Side-chain substitutions in a nanobody against a bacterial acyl carrier protein

The target was a bacterial acyl carrier protein, a small helical protein of the kind that ferries acyl chains between enzymes. The site considered here spanned helices and adjoining loops, mixing nonpolar, polar and acidic side chains.

Target sequence: MPTEDKLKKIFAEALGIPHGIVDDNLKYAELAEWDSVAHMTLIAAIEEAFDIMMDAEDVIEMSSFVRAKQIVAKYHQ

Starting nanobody: QVQLQESGGGLVQAGGSLRLSCAASGNTSALALAGWYRQAPGKEREFVAAILFNDRTNYADSVKGRFTISRDNAKNTVYLQMNSLKPEDTAVYYCASRPLAYWGQGTQVTVSS

Co-folded model of the target and the binder:
Amino acid sequence: MPTEDKLKKIFAEALGIPHGIVDDNLKYAELAEWDSVAHMTLIAAIEEAFDIMMDAEDVIEMSSFVRAKQIVAKYHQ
Amino acid sequence: QVQLQESGGGLVQAGGSLRLSCAASGNTSALALAGWYRQAPGKEREFVAAILFNDRTNYADSVKGRFTISRDNAKNTVYLQMNSLKPEDTAVYYCASRPLAYWGQGTQVTVSS
């Protein structure tokens, strides 16, 4: 499964939103479903799915789907 | 809504110590994901330290071993203990919360030689 599609599914499930609205325009500050509890769920799901442990800086800076793709790419290369 | 208030800055001689505090009001979970950043005049804001809900921490290389981030959930406060301060640590220090949506107003730290 391509990394972007895998990440989209994780976002949709963790945030409780339709898969189709997970795109490059999805931002923490603009989505009510993306609150602090959902963010913690999202981080745990990403770390499990990609078998990674993200630095605390990366977790706190993951404020959009675009940023999430960039951050996860750091750990796959 | 979340409001962040930094305190504890000031003037200190090189080699000295300061402890910065960041108190959150409003949402009591606001500091579950918190960080400290700093900005010297004419320079870009840079990462200093972060702490997560499960107490995972990380630090910028320039402060490792000298600075310690910690959290007191009962007081809804995050701290930055700064030891062995150097003139290059001089900056305005900002508290920020998850995911960089809320920032405090900053507290000045000045380290004299």
């Amino acid at each position: 499964m391509p990394t972007e599609d895998k990440l989209k599914k994780i976002f949709a499930e963790a945030l409780g939103i339709p898969h189709g609205i997970v795109d490059d325009n999805l931002k923490y500050a603009e989505l009510a479903e993306w609150d602090s509890v959902a963010h913690m769920t999202l981080i745990a799901a990403i770390e499990e799915a990609f078998d990674i442990m993200m630095d605390a800086e990366d977790v706190i800076e993951m404020s959009s789907f675009v940023r999430a793709k960039q951050i996860v790419a750091k750990y796959h290369q | 809504q979340v409001q962040l208030q930094e305190s504890g800055g000031g003037l200190v001689q090189a080699g000295g110590s300061l402890r910065l505090s960041c108190a959150a009001s409003g949402n009591t979970s606001a500091l579950a994901l918190a960080g400290w950043y700093r900005q010297a005049p004419g320079k870009e804001r840079e990462f200093v330290a972060a702490i997560l809900f499960n107490d995972r921490t990380n630090y910028a290389d320039s402060v490792k071993g000298r600075f310690t981030i910690s959290r007191d959930n009962a007081k809804n406060t995050v701290y930055l203990q700064m030891n062995s301060l150097k003139p290059e640590d001089t900056a305005v220090y900002y508290c920020a919360s998850r995911p960089l949506a809320y920032w405090g107003q900053g507290t000045q730290v000045t380290v004299s030689s």

All structures and binding effects described here were computed, not measured in a laboratory. Residues are numbered sequentially along each chain, without an antibody numbering scheme. Substitutions were always in the binder, and each mutant was compared with the baseline, the best design up to then. The starting nanobody could not be placed reliably on the target, so its residues had no assignable contacts.

The first mutant combined A50P/L52F in CDR2 with S97W in CDR3. It was predicted to be a looser binder than the baseline. Its placement also stayed uncertain, so contacts could not explain the difference.

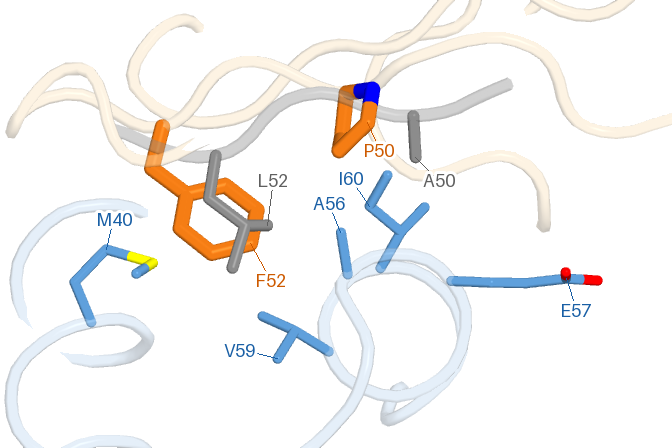
A50P/L52F near target M40, A56, V59 and I60, with old side chains gray, new ones orange and target residues blue. The close-ups each come from a single predicted structure, whose polar contacts are dashed; a bond that most other predictions lack is treated as absent in the text.

L33N/A50I/T57I made a CDR1 leucine polar and put branched, nonpolar side chains at two CDR2 positions. The modelled hold on the target loosened. No dependable pose emerged to show which change mattered.

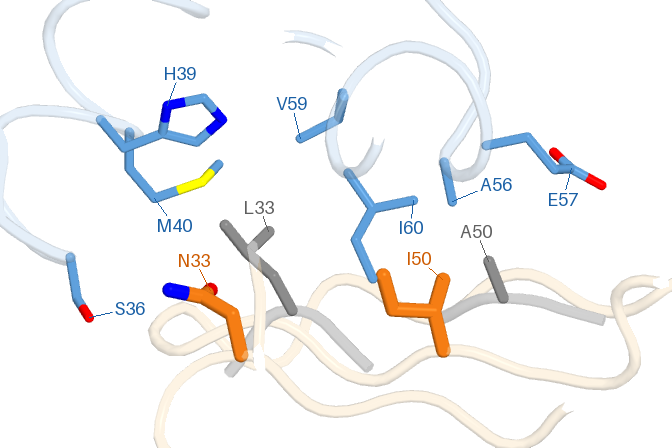
L33N/A50I with target S36, H39, M40, A56 and I60.

R56P/S97G/P99F removed a positive charge from CDR2 and changed the backbone freedom of CDR3. In the computational screen, this was predicted to weaken binding. Proline restricts a loop and glycine frees it, but without a settled pose neither could be blamed.

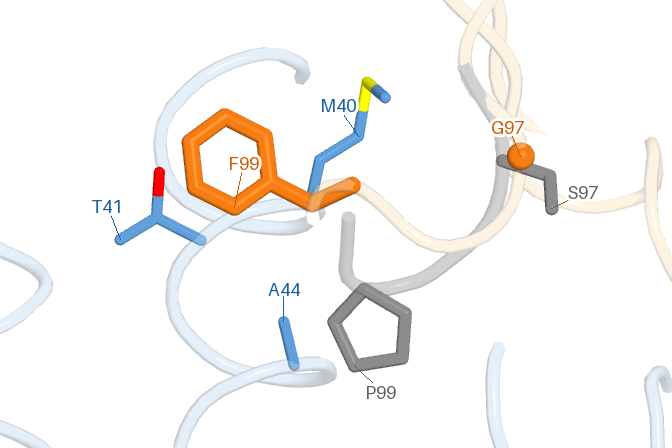
S97G/P99F with target M40, T41 and A44, the old binder overlaid on the new pose.

A50I alone replaced a CDR2 methyl group with a bulkier, branched side chain. The predicted strength of binding shrank. The binder's position remained unresolved, but this comparison did isolate a preference for alanine over isoleucine in the starting design.

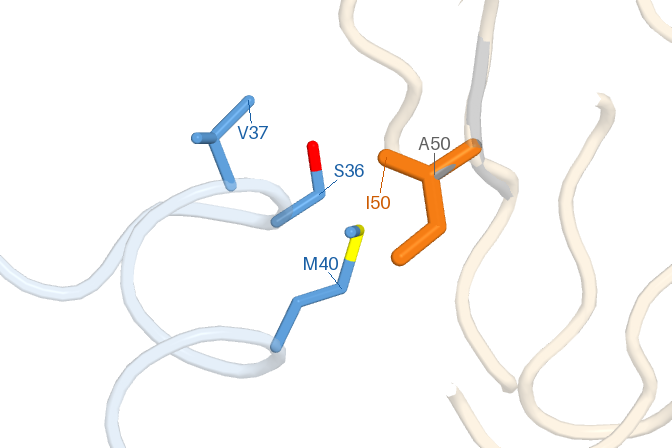
A50I with target S36, V37 and M40, the old binder overlaid on the new pose.

A34M/R56Y/R98K lengthened a CDR1 side chain, made a CDR2 arginine aromatic and kept a positive charge in CDR3. Computed affinity fell relative to the baseline. Again there was no trustworthy interface to interpret.

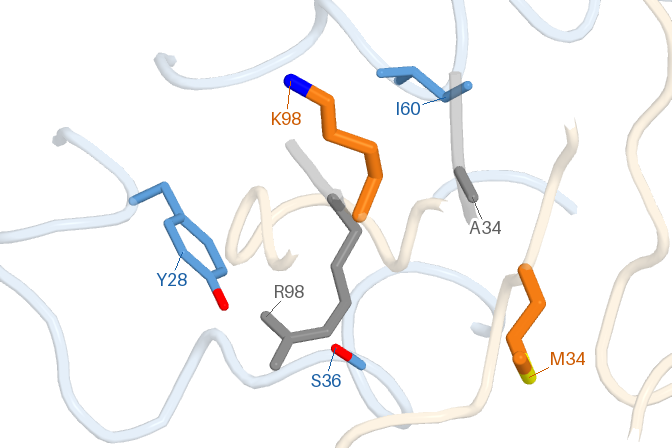
A34M/R98K with target Y28, S36 and I60.

A50V/S97M/P99W added nonpolar bulk to CDR2 and CDR3. The binder bearing it underperformed the baseline in the predictions. The extra hydrophobic surface did not bring a defined binding mode.

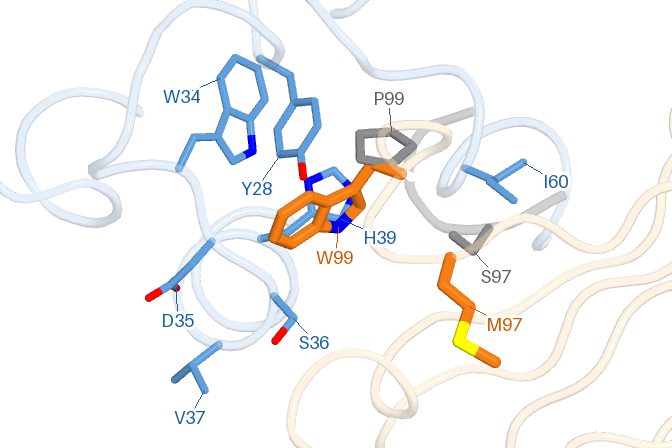
S97M/P99W with target Y28, W34, S36, H39 and I60.

R56F/A96L/L100I traded the CDR2 arginine for an aromatic ring and altered two aliphatic residues in CDR3. The result was expected to bind more loosely than the baseline. Its orientation was still uncertain, leaving the cause open.

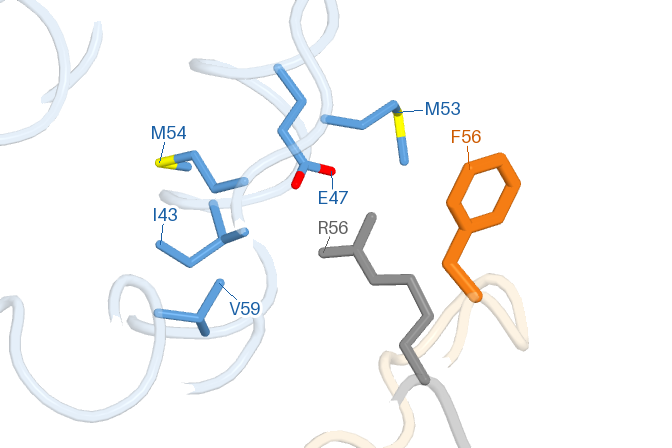
R56F with target I43, E47, M53, M54 and V59.

G35L/P99F/L100T gave a CDR1 glycine a side chain and placed a ring beside a small polar residue in CDR3. The predicted hold on the target loosened. No reliable contacts were available to say why.

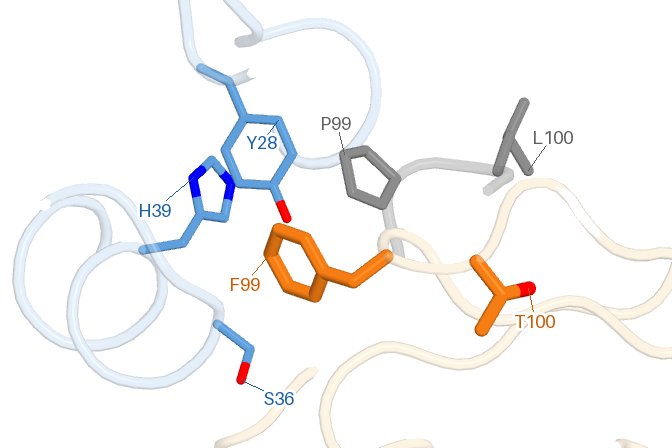
P99F/L100T with target Y28, S36 and H39, the old binder overlaid on the new pose.

L33Y/L52Y/L100N replaced a leucine in each CDR with a side chain able to form hydrogen bonds. The screen predicted weaker binding. The new polar groups found no dependable partners, as the pose stayed undefined.

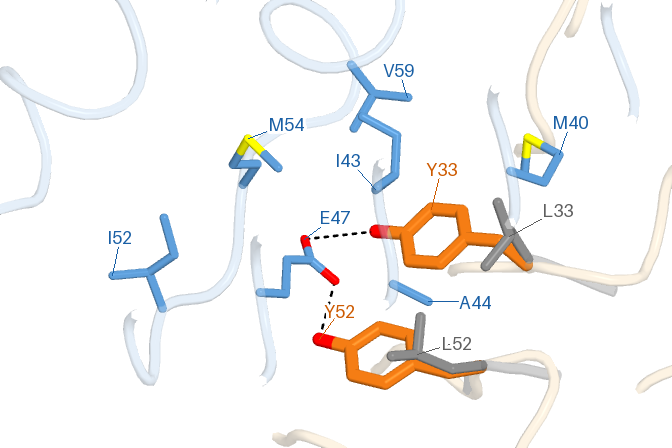
L33Y/L52Y with target M40, I43, E47 and V59, the old binder overlaid on the new pose.

G35I/N58Y/P99I enlarged one residue in each CDR. The computed strength of binding shrank, with no convincing placement to explain it. The starting nanobody remained the baseline.

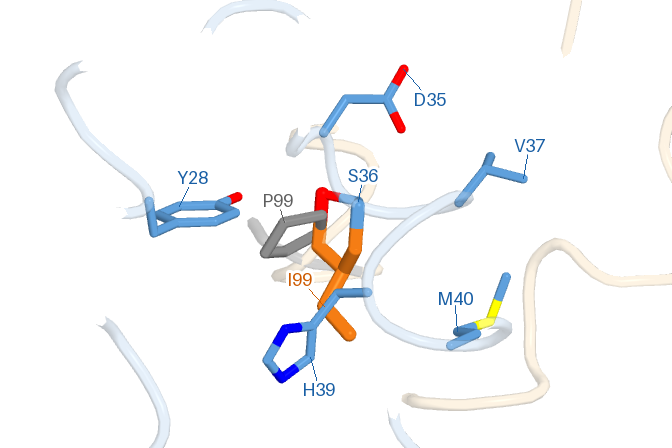
P99I with target Y28, S36, H39 and M40, the old binder overlaid on the new pose.

L52I/N58S/P99L shifted a side-chain branch and shortened a polar residue in CDR2, and replaced the CDR3 proline. None of the old residues had assignable contacts. Predicted affinity rose, and this mutant became the baseline. It also had a well-defined pose. Binder I52 lay against target A56 and V59, binder S58 against target A56, and binder L99 among target Y28, W34, H39, I60 and S63. Leucine plausibly suited that largely aromatic and nonpolar hollow, although the three substitutions could not be credited separately.

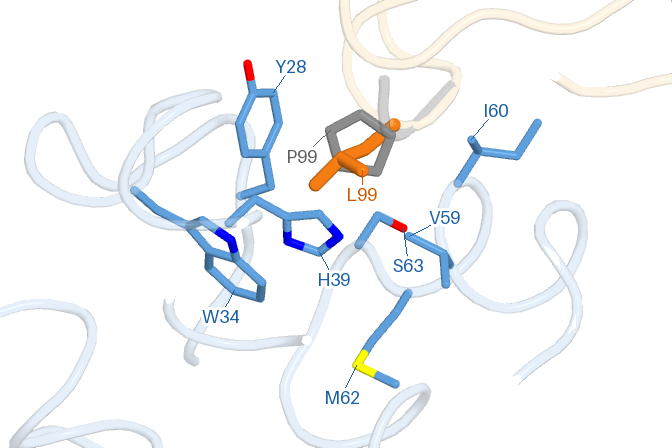
P99L with target Y28, W34, H39, I60 and S63.

R56N/S58R/L99A changed two of those residues along with binder R56 in CDR2, which formed a salt bridge with target E47 and a hydrogen bond to the target's M54 backbone. S58 had rested on target A56, and L99 had occupied the hollow. This binder was predicted to underperform the baseline by a wide margin, and it was dropped. The defined pose disappeared. Losing the charge pair, emptying the hollow and crowding target A56 could each have contributed.

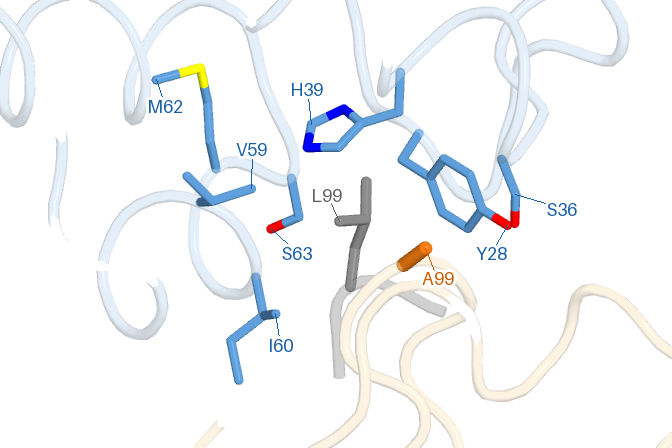
L99A with target Y28, H39, I60 and S63, the mutant overlaid on the earlier design's pose.

S29I/F53P/R98M touched all three CDRs. Binder S29 had grazed target S36, F53 had covered target M40, I43 and V59, and R98 had leaned on target Y28. The mutant was predicted to be a far tighter binder and became the baseline. I29 still only grazed S36, P53 kept just M40, and M98 met both Y28 and S36. The unchanged binder L33 moved off target H39 and onto S36 and M40. Proline may have steadied CDR2, and methionine may have offered nonpolar contact without the cost of burying a charge, but neither was tested alone.

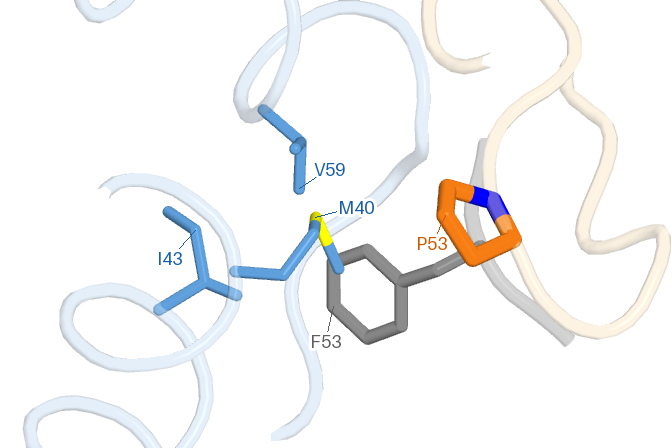
F53P with target M40, I43 and V59.

A101L enlarged a CDR3 alanine that already sat against target Y28. The modelled hold on the target tightened, and the substitution was carried forward. L101 had the same partner, so the gain probably came from covering the tyrosine ring more fully. As a lone substitution, it could be credited directly.

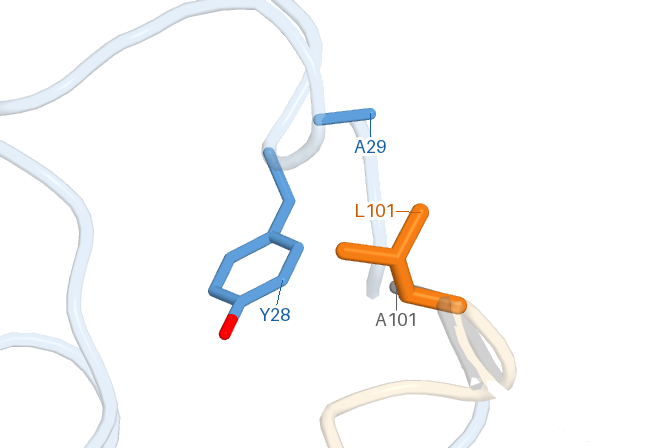
A101L with target Y28 and A29.

R56M/T57K/L100N replaced the arginine that engaged target E47 and the M54 backbone. It also changed binder T57, which brushed target A56, and binder L100, which brushed target I60 and E61. The screen predicted weaker binding, and the baseline stood. K57 and N100 remained just as peripheral, while M56 lost both polar interactions and merely skimmed target A56. That loss was the likeliest cause, since methionine has neither arginine's charge nor its hydrogen-bond donors.

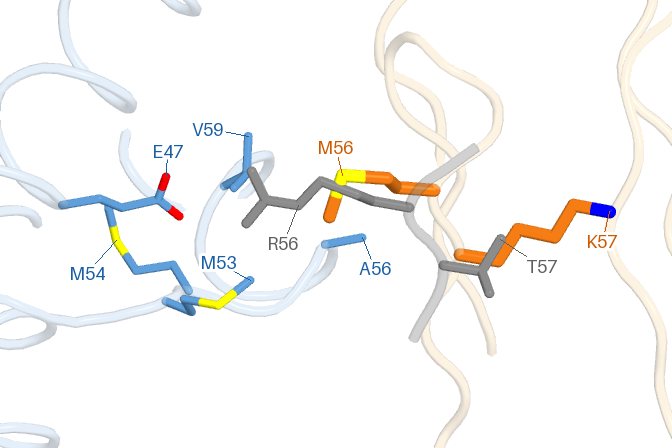
R56M/T57K with target E47, M53, M54 and A56.

L33F/A34I/L99Y added bulk in CDR1 and CDR3. Binder L33 had contacted target S36 and I60, A34 had grazed target I60, and L99 had nestled among target Y28, H39, I60 and S63. The predicted strength of binding shrank sharply, and the mutant was set aside. F33 shifted to target H39, M40 and V59, while I34 stayed marginal. Y99 formed hydrogen bonds to target W34 and H39, plus a backbone one to I60. Binder I52 gained contact with target I60, but binder Y37 and A50 lost theirs. The larger side chains may have disturbed the fit around I60 by more than the new hydrogen bonds repaid.

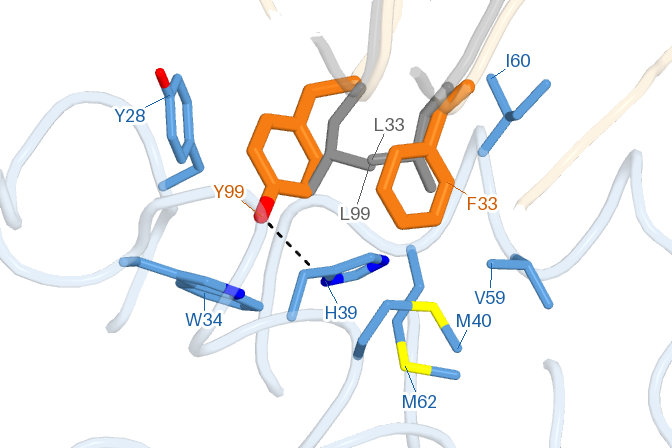
L33F/L99Y with target Y28, W34, H39, M40 and I60.

T28P/I29N/A32L changed three CDR1 residues, none of which had a persistent target contact. Computed affinity rose, and the mutant became the baseline. P28 stayed clear of the target, N29 lightly met target S36 and V37, and L32 settled against both. Binder L33 also regained target H39, and binder R56 reached target M53. Leucine extending the interface onto this helix was a plausible reason, though the other two substitutions may have helped shape the loop.

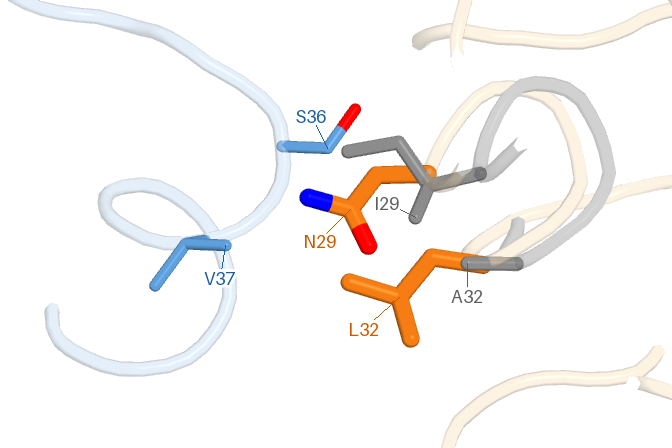
I29N/A32L with target S36 and V37.

That mutant was the best design overall, carrying T28P/S29N/A32L/L52I/F53P/N58S/R98M/P99L/A101L relative to the start. It had a confidently modelled interface and was predicted to bind far better than the starting nanobody.

Final nanobody: QVQLQESGGGLVQAGGSLRLSCAASGNPNALLLAGWYRQAPGKEREFVAAIIPNDRTSYADSVKGRFTISRDNAKNTVYLQMNSLKPEDTAVYYCASMLLLYWGQGTQVTVSS

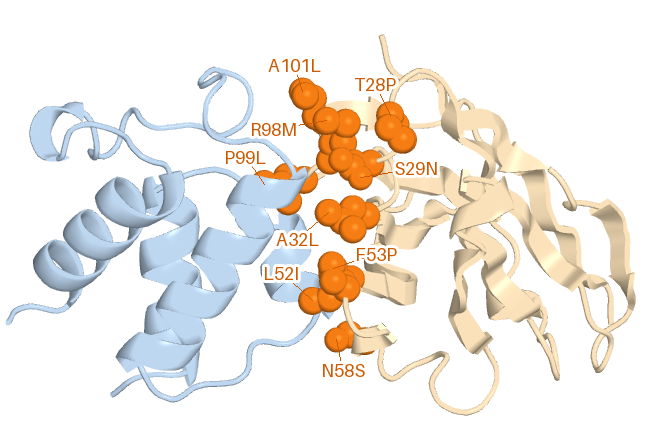
The final complex, with the target pale blue, the binder pale orange and side chains differing from the start as orange spheres.

For this target, the predictions favored a mostly nonpolar surface of medium-sized side chains. In CDR3, that meant binder L99 in the hollow formed by target Y28, H39, I60 and S63, with M98 and L101 against target Y28. In CDR1, binder L32 and L33 covered the target helix bearing S36, V37, H39 and M40. In CDR2, a small A50 lay over target A56 and I60, I52 over target A56 and V59, and P53 over target M40.

The favored polar contacts came from binder R56 pairing with target E47 and the M54 backbone, and a small S58 hydrogen-bonding to the target's A56 backbone. The framework contributed too, with Y37 reaching target I60 and E61, and F47 resting on target E57.

The predictions argued against removing R56, enlarging A50, shrinking L99, or putting aromatic rings at binder positions 33, 52 and 99. Only A50I and A101L were tested singly, so the other preferences remained inferences from combined substitutions.